Interviewer: The target is 7,8-dihydroneopterin aldolase from Ferrovibrio: MTIHDRARAAWAEIPVPAITEASRPARRVFVRDLLLDALIGVYPEELTRAQKVLINMDLWVAETPGQPPRSYAEVVCYDNLVQRTKALLAEGHVGLVETLAERLAGLCLDDPRVLRTRVRVEKPDAIAEAAGVGVEIERRRG

The starting antibody Fv, numbered sequentially along its heavy (H:) and light (L:) chains, is: VH: EVQLVQSGPELKKPGASVKVSCKASGYNITKHLMNWVRQAPGQGLEWMGWIFPTLGKKTYADDFKGRFVFSLDTSVSTAYLQISSLKAEDTAVYYCERIGLINNWGQGTLVTVSS VL: DIQVTQSPSSLSASVGDRVTITCITSTDIKDVLNWYQQKPGKVPKLLISGASTLQPGVPSRFSGSGSGTDFTLTISSLQPEDVATYYCLQSKEHPFTFGQGTKVEIK

Backbone model:
């Protein structure tokens, strides 16, 4: 390291943030605005009747440097995820949107290539004055 | 394929007890609410209540509190309706109904109470 | 308890006729009302949930409408296989309550 390199570092004394997991090479694979019927909630009208849930899932998938991405891997990833989401909702009643969000995050992280996921679950019809209410969580591997 | 197969018809005297079974297949009985619905001969449908294993709860309509008990045996995937101290007015077809994204009904069990 | 009054108690109509059945509830239940069909000698079948949502496999001649306290089931063109008793059910609050039923027959 030369004297000039140290001098540059001196006037950039404000620390450069360390490279974080969020700055690692990754592509975002996503399912946006997946609208499905679900048995969800604990109020009487929710126990015996399906309602719409609006689901958003973002997956940060480890990149393979230097190669064009193969669409096959991306298609398999999100198509499989959508089918597993449908199967999860058909399996039975889910008590809370928080519970569904956690289970969906688990599905996302089942693929070892997924480093991080963000899941949002909304009930668009629960409150007439709101476009939707719900929860958003973020989970990561490790 | 989801199926609910109920036990056969029962002929009972007043004061006796009966236990109607509803055997489930094609799904996990612990994940879904099970309604019970009654229909007296020539009459309309009457909601009796439900059992919901996911919440560990049961609910009964007022007319069915006391002598009517819902239960589950998860080891044999079967829901039960037990009626004690049978009365003539308990004569009816009793249905189980599984609540899912598509609802499924048992075929009904006729319980006849006569002296 | 929420009272559910269904009308008419019976009706007779010709094949092809438009048939309308109503349910009126004693309190506002928003859209939390189901319609069931029970053909003679058969088990009940859910036709419509949430006042207007047609269930899979139900013919498009069936429709539901309404919110609040007034609800309608419509059969746009009555067919012979629609001979049944129709029930509404409110599931807004416990105890859930059925209407008394409407028997539909062909003239």
């Amino acid at each position: 390291m030369t004297i000039h390199d140290r001098a540059r570092a001196a006037w950039a004394e404000i620390p450069v943030p360390a490279i974080t997991e969020a700055s690692r090479p990754a592509r975002r694979v996503f399912v946006r605005d997946l609208l499905l019927d679900a048995l969800i909630g604990v109020y009487p009208e929710e126990l015996t009747r399906a309602q719409k849930v609006l689901i958003n899932m973002d997956l940060w998938v480890a990149e393979t440097p230097g190669q064009p991405p193969r669409s096959y891997a991306e298609v398999v990833c999100y198509d499989n995820l959508v089918q597993r989401t449908k199967a999860l909702l058909a399996e039975g009643h889910v008590g809370l949107v928080e519970t569904l969000a956690e289970r969906l995050a688990g599905l996302c992280l089942d693929d070892p290539r997924v480093l991080r996921t963000r899941v949002r679950v909304e009930k668009p019809d629960a409150i007439a004055e709101a476009a939707g209410v719900g929860v958003e969580i973020e989970r990561r591997r490790g | 394929e989801v199926q609910l197969v109920q036990s056969g018809p029962e002929l009972k005297k007043p004061g006796a007890s009966v236990k109607v079974s509803c055997k489930a297949s094609g799904y996990n009985i612990t994940k879904h609410l099970m309604n019970w619905v009654r229909q007296a001969p020539g009459q309309g449908l009457e909601w009796m209540g439900w059992i919901f294993p996911t919440l560990g709860k049961k609910t009964y309509a007022d007319d069915f509190k006391g002598r009517f008990v819902f239960s589950l045996d998860t080891s044999v995937s079967t829901a039960y309706l037990q009626i004690s101290s049978l009365k003539a007015e308990d004569t009816a077809v009793y249905y189980c109904e599984r609540i899912g994204l598509i609802n499924n009904w048992g075929q009904g069990t006729l319980v006849t109470v006569s002296s | 308890d929420i009272q559910v009054t269904q009308s008419p108690s019976s009706l007779s109509a010709s094949v092809g006729d438009r048939v309308t059945i109503t349910c009126i509830t004693s309190t506002d239940i928003k859209d939390v009302l189901n319609w069931y069909q029970q053909k003679p000698g058969k088990v009940p079948k859910l036709l419509i949930s949430g006042a207007s949502t047609l269930q899979p496999g139900v013919p498009s001649r069936f429709s539901g409408s309404g919110s609040g306290t007034d609800f309608t089931l419509t059969i746009s063109s009555l067919q012979p296989e629609d001979v049944a008793t129709y029930y509404c059910l409110q599931s807004k609050e416990h105890p859930f309550t059925f209407g008394q039923g409407t028997k539909v027959e062909i003239k």

Designer: All structures and binding outcomes here are predictions from modeled complexes, not measurements.

Interviewer: The first step puts methionine in place of H:Leu33, glutamate in place of L:Val32 and arginine in place of L:Ser91. The leucine rests on target Leu47 and Thr48, the valine on Glu45 and Arg49, and the serine grazes Pro44, Glu45 and Thr48. What happens to binding?

Designer: It is predicted to get much weaker, with no reliable placement on the target. Glutamate might repel Glu45, or arginine might crowd the site, but their effects can't be separated. The starting design remains our reference.

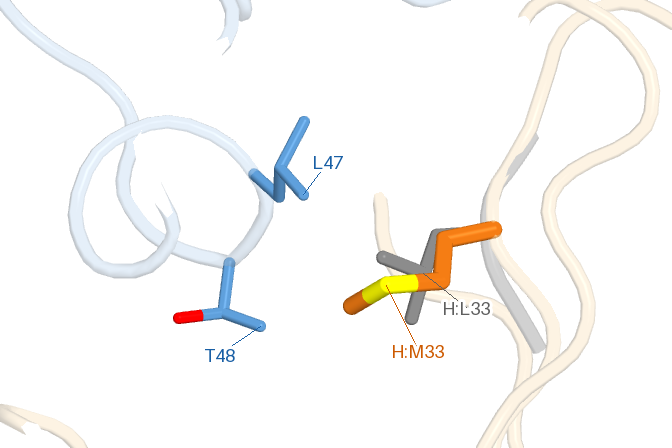
Methionine in place of H:Leu33 near target Leu47 and Thr48, with the old side chain gray, the new orange and the target blue. The close-ups each come from a single predicted structure, whose polar contacts are dashed; the text goes by what most predictions agree on, which may be fewer bonds.

Interviewer: H:Gly100, in CDR-H3, just brushes target Leu39. True or false: leucine here changes binding very little.

Designer: False; predicted binding deteriorates sharply, and the pose becomes uncertain. There may be no room for leucine, or the loop may need glycine's flexibility.

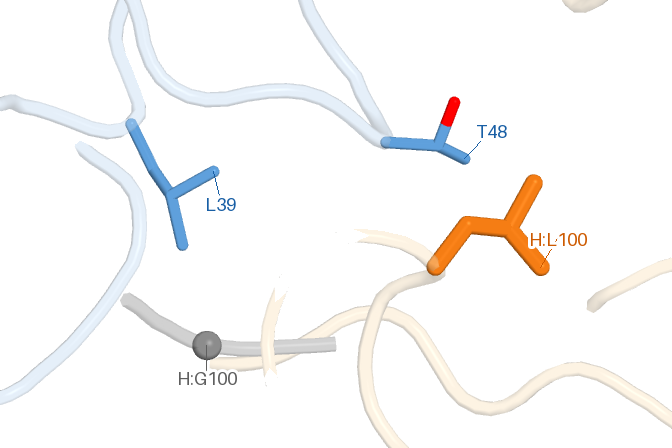
Leucine in place of H:Gly100, overlaid on the reference pose near target Leu39 and Thr48.

Interviewer: Next come serine in place of H:Lys31 and glutamine in place of L:Glu93. The lysine shares a backbone hydrogen bond with target His93 and lies near the like-charged Arg103; the glutamate skims Pro44. Might this variant bind more poorly?

Designer: No; binding should be similar, so the reference stands. Serine keeps the backbone bond and gains one to target Glu91's backbone, while H:His32 loses its own. Glutamine still skims Pro44. Removing the repulsion brings no evident net benefit.

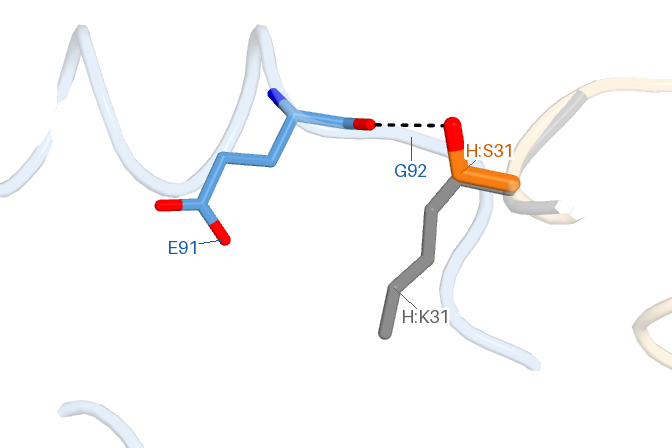
Serine in place of H:Lys31, near target Glu91 and Gly92.

Interviewer: H:Leu101 lies against target Asp37, Ala38 and Ala90. How does serine there, with tryptophan in place of the peripheral L:Glu93, alter the interaction?

Designer: It is greatly diminished in the model, leaving no dependable pose. Serine probably gives up useful packing, though tryptophan could also contribute.

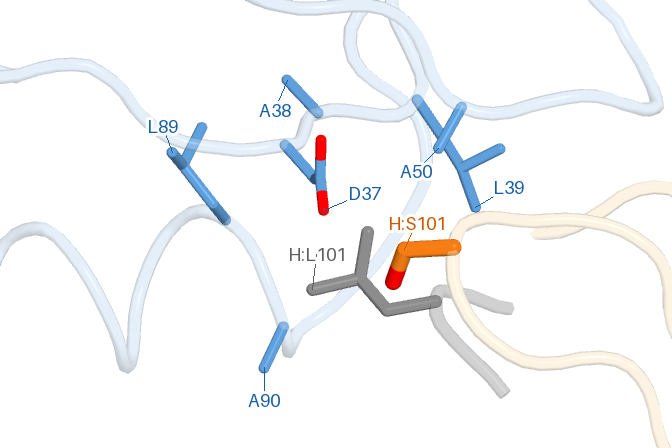
Serine in place of H:Leu101, overlaid on the reference pose beside target Asp37, Ala38, Leu39, Ala50, Leu89 and Ala90.

Interviewer: Take serine in place of L:Thr53, which has no lasting contact, and tyrosine in place of L:Phe96, which sits against target Pro44 and Thr48. What does that do to affinity?

Designer: It raises predicted affinity, and this becomes the reference. Tyrosine keeps the ring's packing and hydrogen-bonds to Pro44's backbone, while H:Ile99 picks up target Leu39. The serine stays out of contact, so the tyrosine hydroxyl is the likelier cause, though it isn't tested alone.

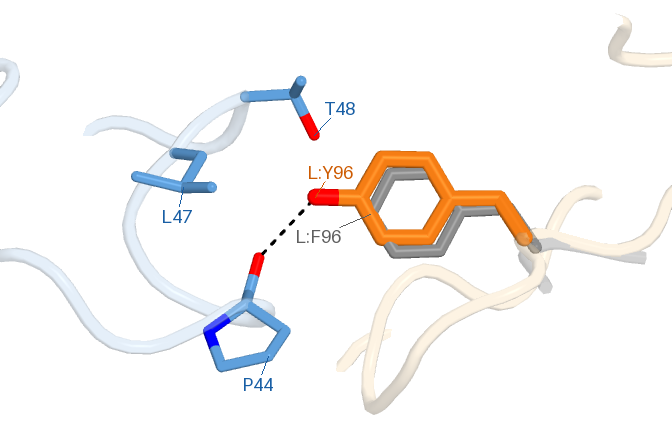
Tyrosine in place of L:Phe96, with target Pro44, Leu47 and Thr48.

Interviewer: What happens with aspartate in place of that L:Tyr96, glutamine in place of H:Lys31, beside target His93, and arginine in place of H:Leu55, which touches target Val42?

Designer: Predicted binding gets far weaker, and no convincing complex emerges. Replacing two packing residues with charges is plausibly costly, but no single substitution can be blamed.

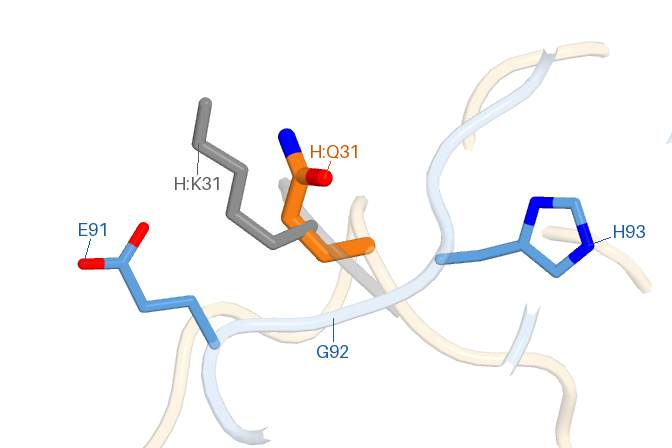
Glutamine in place of H:Lys31, near target Glu91, Gly92 and His93.

Interviewer: True or false: tyrosine alone in place of L:Glu93, which hardly reaches target Pro44, changes binding very little.

Designer: False; modeled binding deteriorates. The tyrosine finds no stable contact, and L:Tyr96 loses its packing on Pro44. Since glutamine seemed tolerable here, a bulky ring may be disturbing CDR-L3.

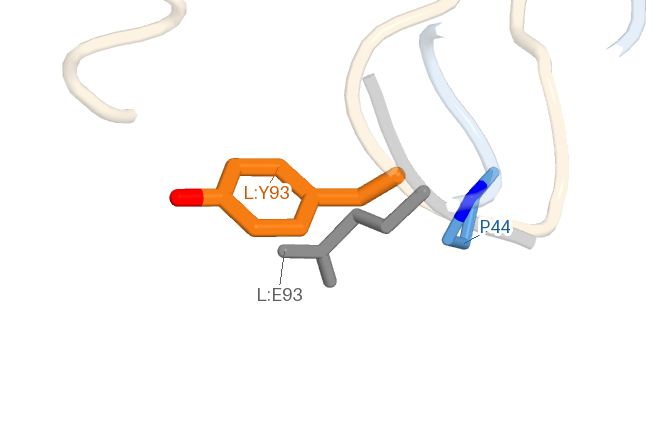
Tyrosine in place of L:Glu93, near target Pro44.

Interviewer: Now consider tyrosine in place of H:Leu101, threonine in place of L:Val32 and serine in place of L:Gly50. The leucine covers target Asp37, Ala38 and Ala90, the valine meets Glu45 and Arg49, and the glycine grazes Arg49. Might this variant bind more poorly?

Designer: No; it should bind better, and all three carry forward into the reference. Tyrosine spreads across target Asp37, Ala38, Leu39, Ala50 and Leu89, hydrogen-bonding to the backbones of both leucines. Threonine keeps only Glu45, but the new serine hydrogen-bonds to Arg49, and L:Ser91 now does so to Thr48. H:Leu33 loses Thr48 and H:Ile99 loses Leu39. The broader packing and added bonds probably outweigh those losses, though the credit belongs to the set.

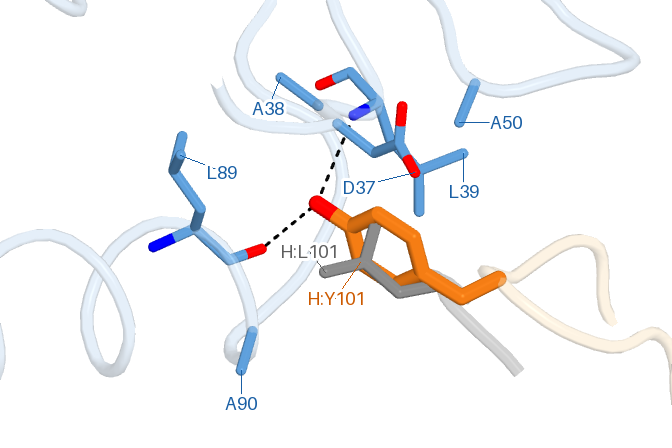
Tyrosine in place of H:Leu101, among target Asp37, Ala38, Leu39, Ala50, Leu89 and Ala90.

Interviewer: L:Ser91 now nestles against target Thr48, hydrogen-bonds to it, and shares a backbone bond with Glu45. How does threonine there alter the interaction?

Designer: It leaves the predicted strength essentially unaltered, and we keep serine. The packing and backbone bond survive, while the Thr48 hydrogen bond goes, as does H:Lys31's packing on target Glu91. Those contacts seem dispensable.

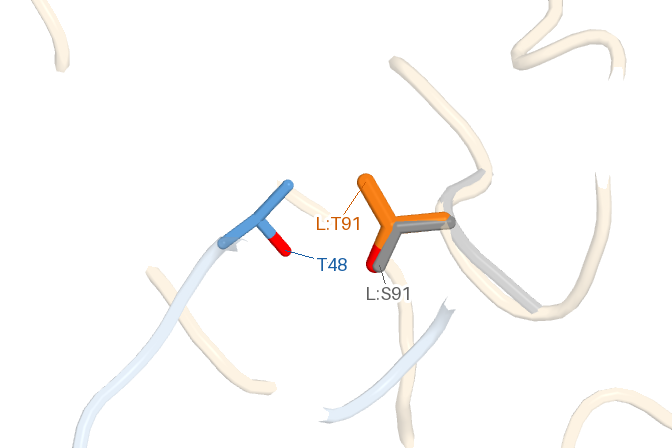
Threonine in place of L:Ser91, beside target Thr48.

Interviewer: What do valine in place of H:Gly100 and tyrosine in place of L:Glu93 do to affinity? The old residues only brush target Leu39 and Pro44, respectively.

Designer: They lower predicted affinity drastically, with no trustworthy pose. Tyrosine was already unfavorable, but the deeper drop fits the earlier leucine result, suggesting H:Gly100 accommodates bulk poorly.

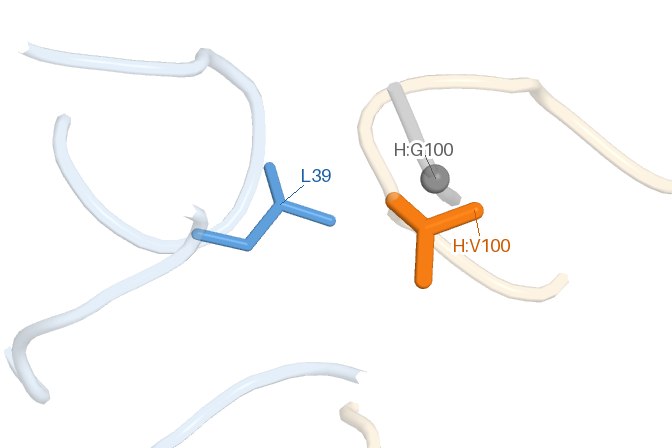
Valine in place of H:Gly100, near target Leu39.

Interviewer: H:Phe52 leans on target Leu47 and His93, and L:Ser50 hydrogen-bonds to Arg49. What happens with asparagine in place of the first and tyrosine in place of the second?

Designer: Modeled binding gets much weaker, and the binder has no clear position. Asparagine may be too polar for that patch, or tyrosine too large beside Arg49.

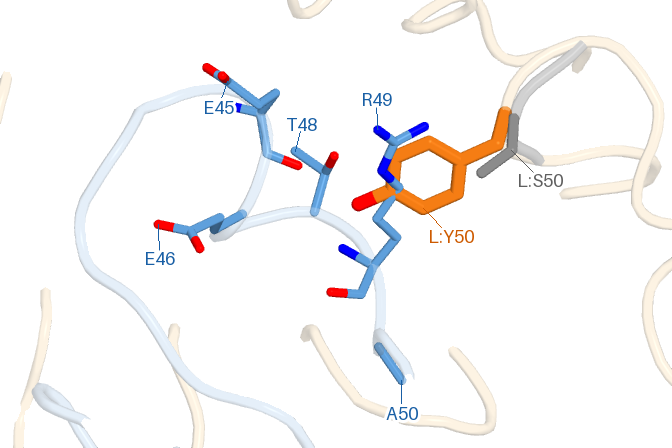
Tyrosine in place of L:Ser50, overlaid on the reference pose near target Glu45, Glu46, Thr48, Arg49 and Ala50.

Interviewer: H:Ile99 sits against target Thr48. True or false: asparagine here changes binding very little.

Designer: False; predicted binding deteriorates severely, and the complex is poorly defined. Isoleucine probably supplies nonpolar packing that an amide can't replace.

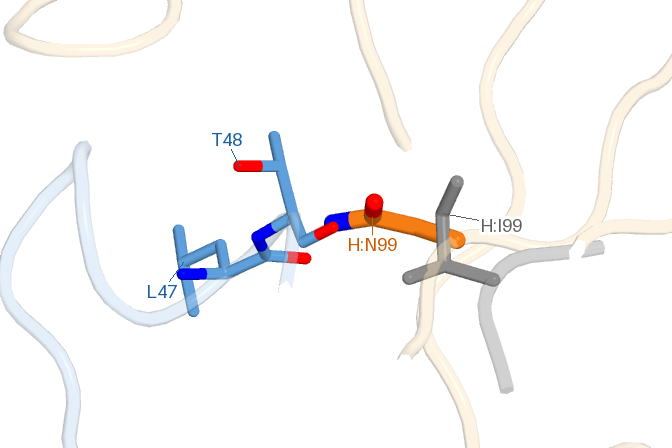
Asparagine in place of H:Ile99, overlaid on the reference pose near target Leu47 and Thr48.

Interviewer: Might asparagine in place of L:Thr32, which contacts target Glu45, bind more poorly?

Designer: No; binding should be similar, so threonine stays. Asparagine trades the Glu45 contact for a hydrogen bond to Arg49, while L:Ser91 loses its bonds to Glu45 and Thr48. Gains and losses apparently cancel.

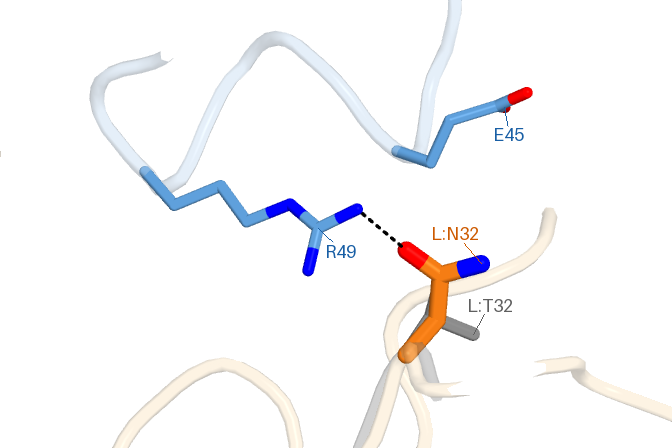
Asparagine in place of L:Thr32, with target Glu45 and Arg49.

Interviewer: L:Lys92 forms a salt bridge with target Glu45 in the starting design, but only grazes it and Pro44 in the reference. How does tyrosine there alter the interaction?

Designer: The predicted interaction is greatly diminished, with no settled pose. Such light contacts don't explain that, though a positive charge near Glu45 may still matter.

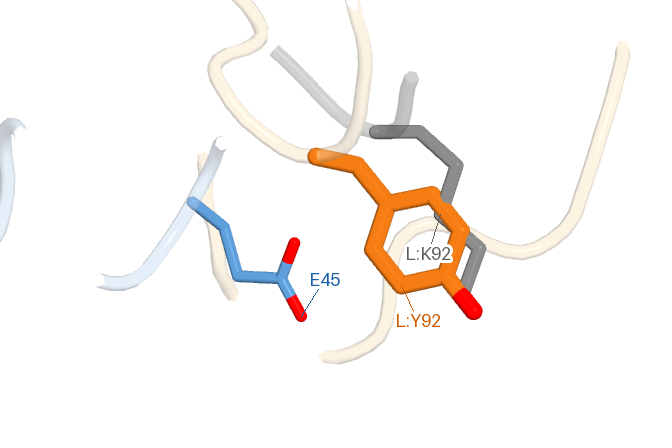
Tyrosine in place of L:Lys92, near target Glu45.

Interviewer: What does leucine in place of H:Phe52, the ring against target Leu47 and His93, do to affinity?

Designer: It raises predicted affinity, giving a new reference. Leucine gives up Leu47 but keeps His93. H:Thr54 and H:Leu55 now also press against His93, the threonine adding a hydrogen bond. A smaller, still hydrophobic side chain probably lets CDR-H2 settle closer.

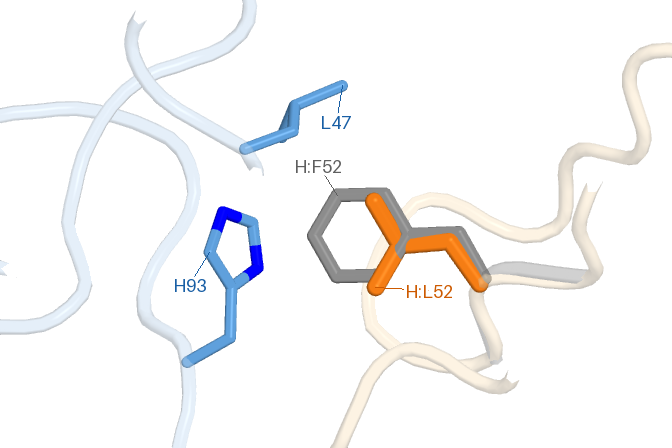
Leucine in place of H:Phe52, with target Leu47 and His93.

Interviewer: Which design is best overall?

Designer: That one, predicted to bind far better than the start, with a confidently modeled interface. It carries H:Leu52, H:Tyr101, L:Thr32, L:Ser50, L:Ser53 and L:Tyr96: VH: EVQLVQSGPELKKPGASVKVSCKASGYNITKHLMNWVRQAPGQGLEWMGWILPTLGKKTYADDFKGRFVFSLDTSVSTAYLQISSLKAEDTAVYYCERIGYINNWGQGTLVTVSS VL: DIQVTQSPSSLSASVGDRVTITCITSTDIKDTLNWYQQKPGKVPKLLISSASSLQPGVPSRFSGSGSGTDFTLTISSLQPEDVATYYCLQSKEHPYTFGQGTKVEIK

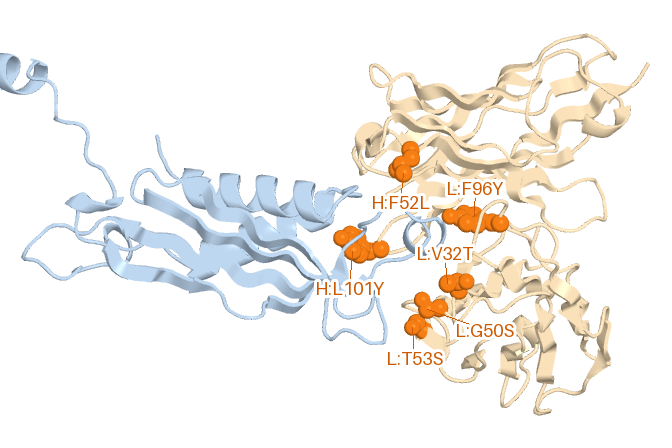
The final complex, with the target pale blue, the binder pale orange and the substituted side chains as orange spheres.

Interviewer: What does this target want from a binder?

Designer: The predictions favor hydrophobic cover for target Leu47 and Thr48, from H:Leu33, H:Trp50 and H:Ile99. They favor tyrosines that both pack and bond to exposed backbone: L:Tyr96 at Pro44, and H:Tyr101 at Leu39 and Leu89. Target His93 suits a backbone partner in H:Lys31 and close packing from H:Leu52, H:Thr54 and H:Leu55. Around target Glu45 and Arg49, the best model has small polar residues at L:32, L:50 and L:91, with salt bridges from L:Lys92 and L:Asp31, respectively.

The predictions argue against enlarging H:Gly100, making H:Ile99 polar, or putting aromatic rings at L:92 or L:93. Charges in place of packing residues also look risky, though that evidence comes only from combined substitutions.